Client: A valine on a target helix sits amid a cluster of binder side chains. The target is a nuclear transport factor 2 family protein from Streptomycetaceae, and its partner is an 84-residue minibinder.

Target: MQHPDARTVVTDYVTLIAAGEREAAIALFAEDATWSYPGDLALSRTWRGKQEIFGDFLGQIGVLFAADGLPVITLTHVLADGPQAVAEWTTVGTAANGTAYENHCLGVFTVTDGLITAVREYLDTDHVARTLLA

Starting binder: SSEALKEIKREFAKLFREFLEEMRKVNDPDLAEEAQEEMRYIVEEFNKLFGKALKNGSPDTIEALRELVEEFRELVRALREASQ

This is the structural model for those sequences.
């Protein structure tokens, strides 16, 4: 059976998230996938399984943004090598406390049998601390 | 009413940040699981009501949002006390 490669899966994921297509984006993850958030922040840990990733982490991060400044995600680059793809994107919005937020993010995605099994995220954690978590 | 919703959202976000910080201090896995489940319920209900309020911000909907904020405040307070 042919599965889409890592470049395709990861491009589709970020594109779907940017378009607000949450259910379709979640379907690209394996049930036991992991997502590692960088740094030493309140959000900084390895989130394990779809329930934690989308129920406790990503599904709730919108709480940190102002209602009239919800984040806009733009995919800016994708590189791939075998089962891994690196995506770069920007997130632009307004933190709930009114401060402007813009981060340049990178994720290293591992894809197995057409599903994302691991994400290691990297971004400016100082900016997160001074805006979203301030 | 638009100002009320902005204020409610700002306060809810502040409590969410405090919740995340208190959860870093929790060493009891059963307490952590219970707190996470309660937080998930509160945030899900908040998002539903807030979405409804943006479309039609009745006084009843705004009051329900304030009650969720108080429920979240109590959860954060309980976690903070458990960490002492």
């Amino acid at each position: 059976m042919q599965h889409p490669d890592a470049r395709t899966v990861v491009t589709d994921y970020v594109t779907l998230i940017a378009a607000g297509e949450r259910e379709a984006a979640i379907a690209l993850f394996a049930e036991d996938a992991t997502w590692s958030y960088p740094g030493d922040l309140a959000l900084s840990r390895t989130w394990r399984g779809k329930q934690e990733i989308f129920g406790d982490f990503l599904g709730q991060i919108g709480v940190l943004f102002a209602a009239d400044g919800l984040p806009v995600i733009t995919l800016t680059h994708v590189l791939a090598d075998g089962p891994q793809a690196v995506a770069e994107w920007t997130t632009v919005g307004t933190a709930a406390n009114g401060t402007a937020y813009e981060n340049h993010c990178l994720g290293v995605f591992t894809v197995t049998d057409g599903l994302i099994t691991a994400v290691r995220e990297y971004l400016d954690t100082d900016h997160v601390a001074r805006t979203l978590l301030a | 009413s638009s100002e009320a919703l902005k204020e409610i959202k700002r306060e809810f976000a502040k409590l969410f940040r405090e919740f995340l910080e208190e959860m870093r201090k929790v060493n009891d896995p059963d307490l952590a699981e219970e707190a996470q489940e309660e937080m998930r319920y509160i945030v899900e209900e908040f998002n539903k009501l807030f979405g409804k309020a943006l479309k039609n911000g009745s006084p009843d909907t705004i009051e329900a949002l304030r009650e969720l904020v108080e429920e979240f405040r109590e959860l954060v307070r309980a976690l903070r006390e458990a960490s002492q």

Consultant: That valine is V63, which meets K9, F12, A13 and F16 on binder helix 1. All structures and outcomes here are computed, not measured.

Client: What do you predict for target engagement with the binder substitutions K6L+R24Q+M39N?

Consultant: Probably stronger engagement, so this candidate becomes the running best. On helix 2, N39 hydrogen-bonds to target Q60, where methionine only packed. Q24 gives up arginine's salt bridge to target D40 but bonds to the neighbouring backbone, and L6 has no stable contact. No single substitution can take the credit.

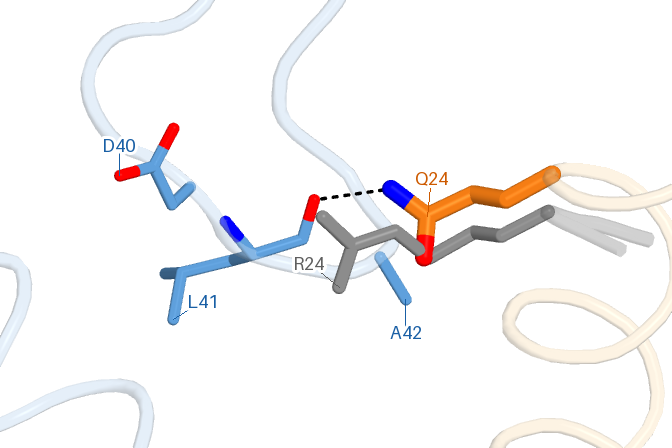
R24Q beside target D40, L41 and A42, with the old side chain gray, the new orange and target residues blue. Throughout, dashed lines are the polar contacts of just the one model drawn; the text counts only contacts that most of the models share.

Client: Would K9E+R10Y+F16H bind better or worse than the running best?

Consultant: Far worse, by prediction, with no reliable placement. K9 bonded to target F65's backbone, R10 grazed target A96, and F16 covered target Q60, V63 and L64. Polar histidine may suit that largely greasy patch poorly.

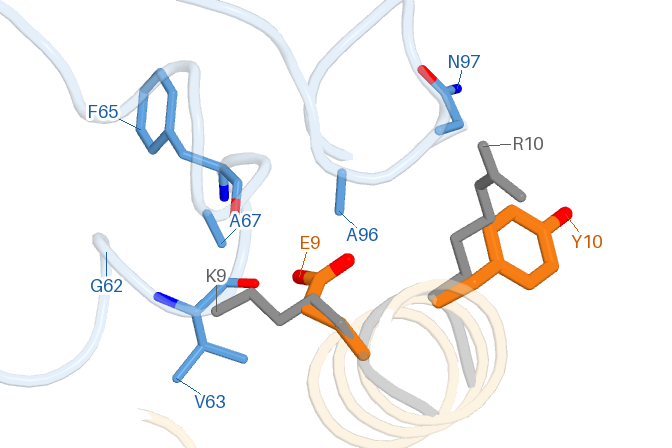
K9E+R10Y overlaid on the earlier pose, near target V63, F65 and A96.

Client: True or false: A13I+F16Y costs some binding.

Consultant: True, a large loss is predicted. I13 rests against target L64 and A96, which alanine only brushed. Y16 bonds to target Q60 but leaves V63, and binder Q24 and F50 lose packing. Extra bulk may shift the helices.

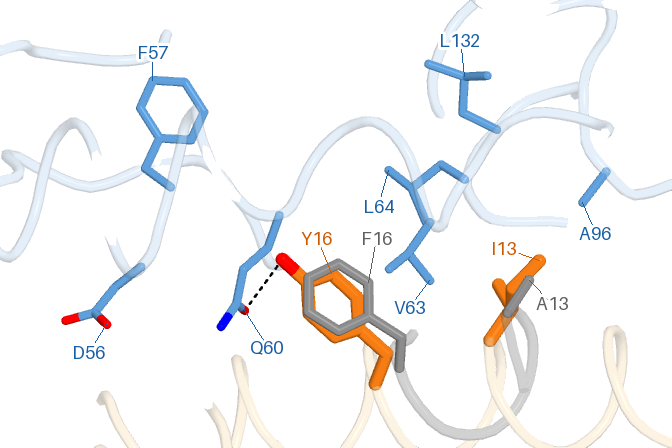
A13I+F16Y among target Q60, V63, L64 and A96.

Client: Suppose F16L+Q36E+N39Y goes in. What happens?

Consultant: Predicted binding falls sharply, and no dependable pose emerges. Q36 lay against target D56, while F16 and N39 both met target Q60. Tyrosine may be too large to replace asparagine there.

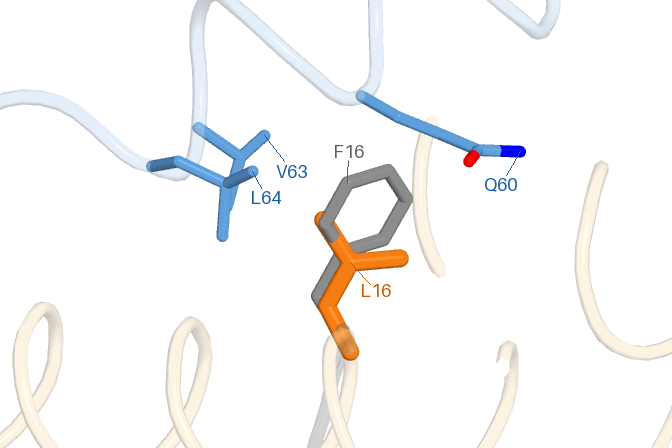
F16L beside target Q60, V63 and L64.

Client: Does F16L+N47I favour or disfavour binding?

Consultant: It favours predicted binding and is carried forward. L16 keeps phenylalanine's partners, so leucine alone probably doesn't explain the previous loss. I47 lies against target G59 and V63, where asparagine only skimmed V63, plausibly extending the hydrophobic seal. Binder L6 also reaches target A67 and D68.

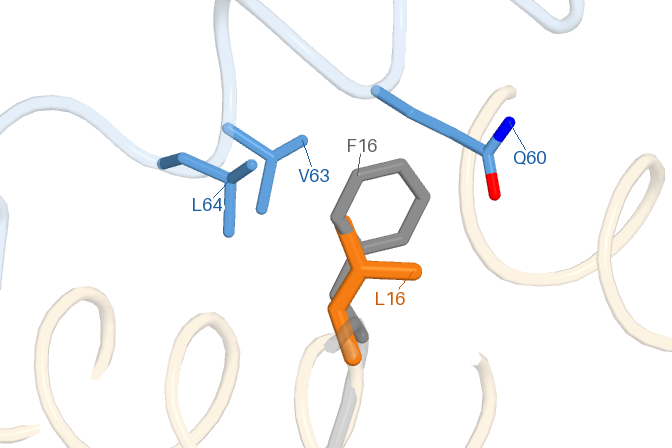
F16L with target Q60, V63 and L64.

Client: Does F12Q+R17M+L20E leave affinity intact?

Consultant: No, predicted affinity drops steeply, with no trustworthy pose. F12 covered target V63, and L20 target A42 and L43, so polar replacements probably fit badly. Methionine also lacks R17's side-chain donors for bonding to target A134's backbone.

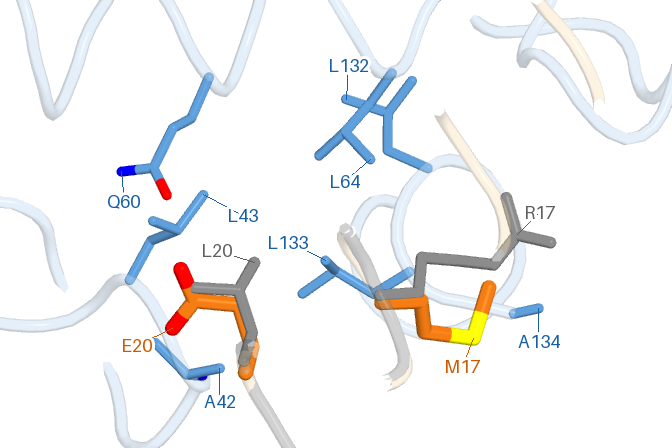
R17M+L20E overlaid on the earlier pose, near target A42, L43, L133 and A134.

Client: What does E7K+N39Q do to engagement?

Consultant: Engagement is predicted to be much weaker. Position 7 stays off the target, and Q39 bonds to target Q60 as asparagine did. The contacts don't explain this loss.

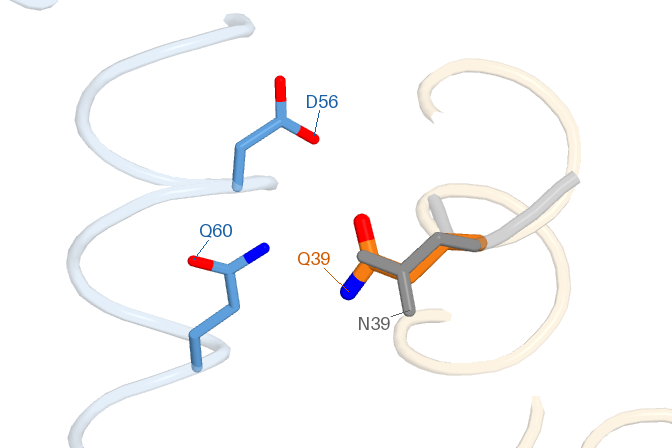
N39Q beside target D56 and Q60.

Client: Is K9H+R40K better or worse than the running best?

Consultant: Better, as modelled, and both are kept. H9 retains lysine's bond to target F65's backbone, exchanges the G62 backbone bond for V63, and adds packing on target A66. K40 still touches target D56 but loses the salt bridge and the Q51 contact. The compact polar ring may fit this loop well, though its effect isn't isolated.

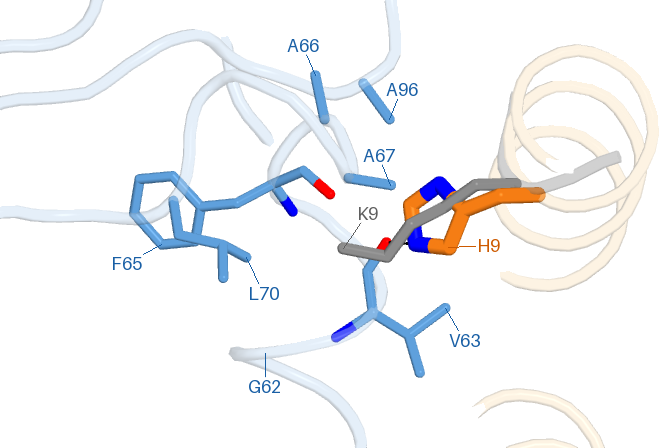
K9H beside target V63, F65, A66 and A67.

Client: True or false: R17W+F50L sacrifices binding.

Consultant: True, the predicted loss is large and the placement uncertain. R17 lay along target L64 and L133 and bonded to A134's backbone, while F50 met target A67. Rigid tryptophan may be unable to follow arginine's path.

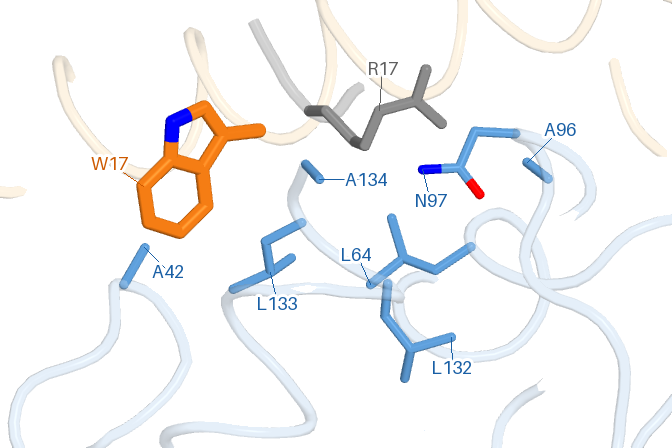
R17W near target L64, L133 and A134.

Client: What happens with E70Q+R77Q?

Consultant: Predicted binding stays put, and so does the running best. Neither helix 3 position holds the target before or after.

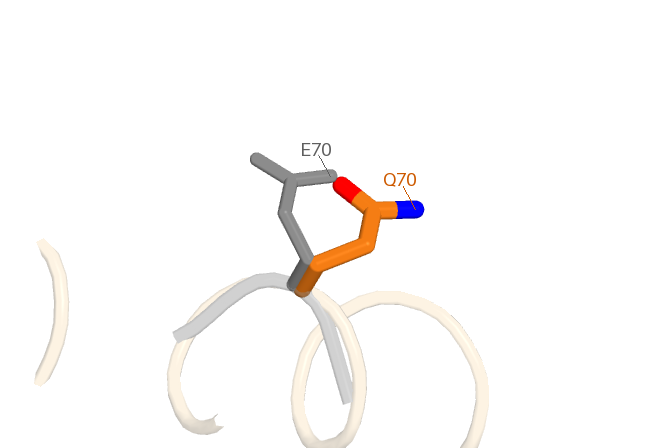
E70Q, with no target residue near enough to draw.

Client: Does Q24N+K40I help or hinder binding?

Consultant: It greatly hinders predicted binding. In the running best, Q24 bonds to target D40's backbone and touches A42; asparagine, perhaps too short, merely grazes A42. I40 still meets target D56 but offers that acid no positive charge.

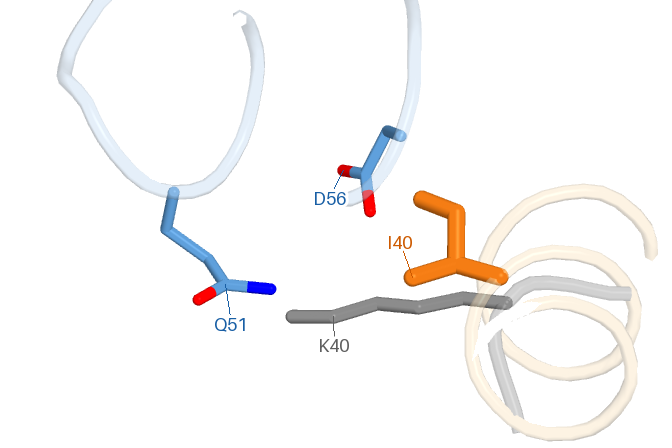
K40I beside target Q51 and D56.

Client: Is affinity intact after H9L+E44W?

Consultant: No, computed affinity drops heavily, without a credible pose. Leucine cannot supply H9's hydrogen bonds to the target backbone. Tryptophan removes a like charge near target D56, but also replaces the glutamate bonded to target Q51. Either substitution could be responsible.

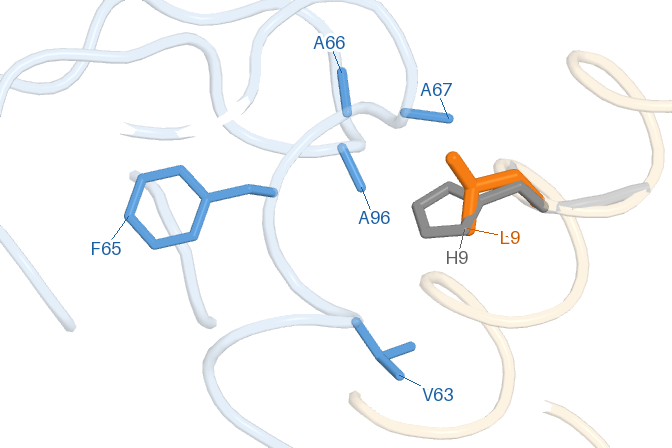
H9L overlaid on the earlier pose, near target V63, F65 and A66.

Client: What is your forecast for V43L+L49T?

Consultant: Probably no change in predicted engagement, so neither is kept. L43 adds target G59 to valine's Q60 contact, while binder H9 loses its bond to target F65. Position 49 stays outside the interface.

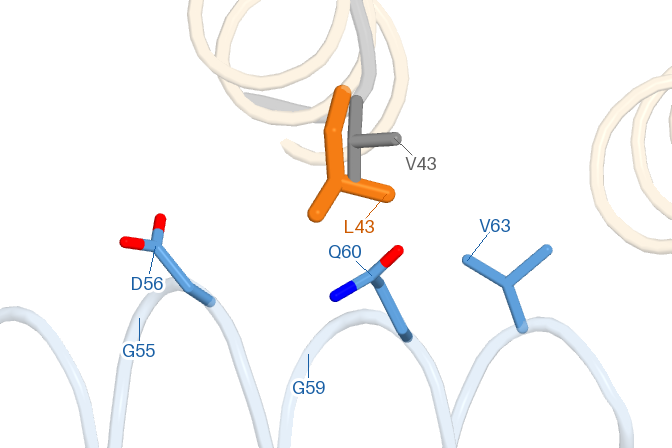
V43L beside target G59 and Q60.

Client: Would Q36E+R77Q bind better or worse?

Consultant: Neither; the prediction is about the same. Q36 only brushed target R45, E36 finds no lasting partner, and position 77 has none either way.

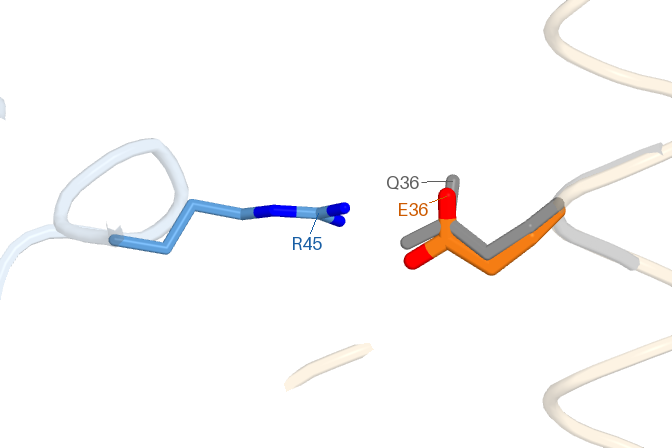
Q36E near target R45.

Client: True or false: H9R+R17K costs binding.

Consultant: True, predicted binding is lower. R9 still bonds to the target backbone, at G62 and F65, but loses A66. K17 keeps the bond to target A134 but no longer packs against it. Shape seems to matter alongside hydrogen bonding.

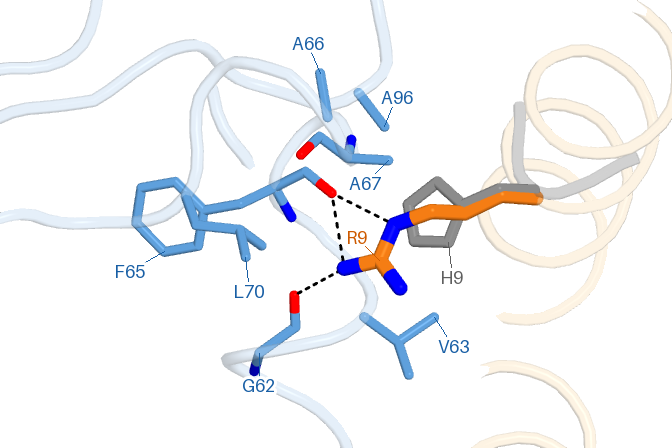
H9R beside target G62, F65, A66 and A67.

Client: And if Q36E+T61L is introduced?

Consultant: Expected binding holds level, and the running best stands. This time E36 forms a salt bridge with target R45, to no evident benefit. Position 61 remains off the target.

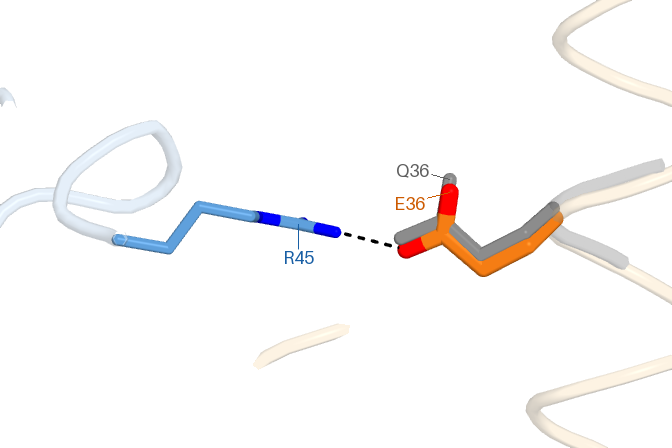
Q36E with target R45.

Client: Is L20M+Q24Y favourable or unfavourable?

Consultant: Strongly unfavourable, by prediction. M20 keeps target A42 and L43 and adds Q60. Y24 bonds to the target backbone at L41 and A42 instead of D40. The contacts offer no clear cause, though crowding is possible.

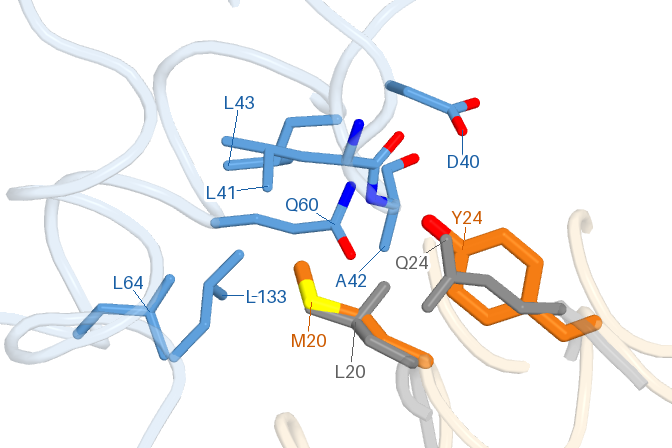
L20M+Q24Y among target D40, L41, A42, L43 and Q60.

Client: Does L15A+K52E preserve affinity?

Consultant: Yes, predicted affinity is about unchanged, and neither is adopted. Both positions stay clear of the target, although binder K40 gains a salt bridge with target D56.

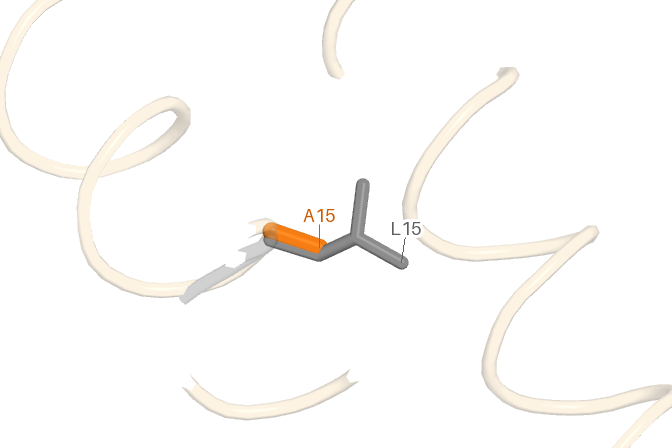
L15A, with no target residue close enough to show.

Client: Which candidate is best overall?

Consultant: The one carrying K6L+K9H+F16L+R24Q+M39N+R40K+N47I. It is predicted to bind far better than the start, with a confidently modelled interface.

Final binder: SSEALLEIHREFAKLLREFLEEMQKVNDPDLAEEAQEENKYIVEEFIKLFGKALKNGSPDTIEALRELVEEFRELVRALREASQ

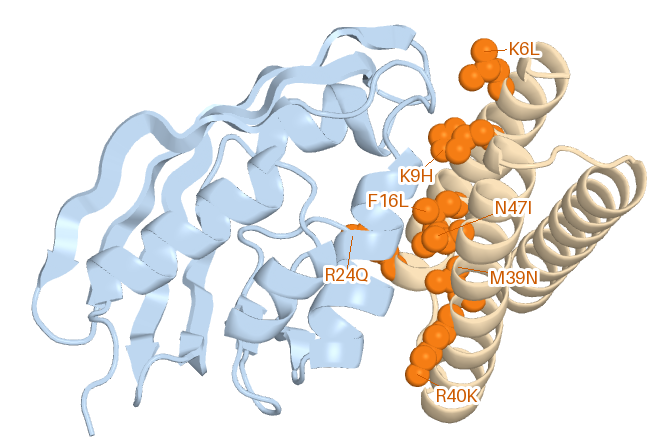
The final complex, with the target pale blue, the binder pale orange and side chains changed from the start as orange spheres.

Client: So what does this target want from a binder?

Consultant: The predictions favour a hydrophobic centre: binder F12, A13, L16 and I47 around target V63, with L20 on target A42 and L43. Binder L6 and F50 flank target A67, and position 43 appears to accept valine or leucine.

Around that centre, they favour polar side chains of the right reach. Binder H9, R17 and Q24 bond to the target's backbone, N39 to target Q60 and E44 to target Q51, while K40 lies beside target D56.

They disfavour candidates that make the centre more polar, add bulk at 13 and 16, or replace those hydrogen-bonding residues, even conservatively, though these substitutions come in groups and individual blame is uncertain. Extra salt bridges at the rim and changes on helix 3 bring no predicted gain.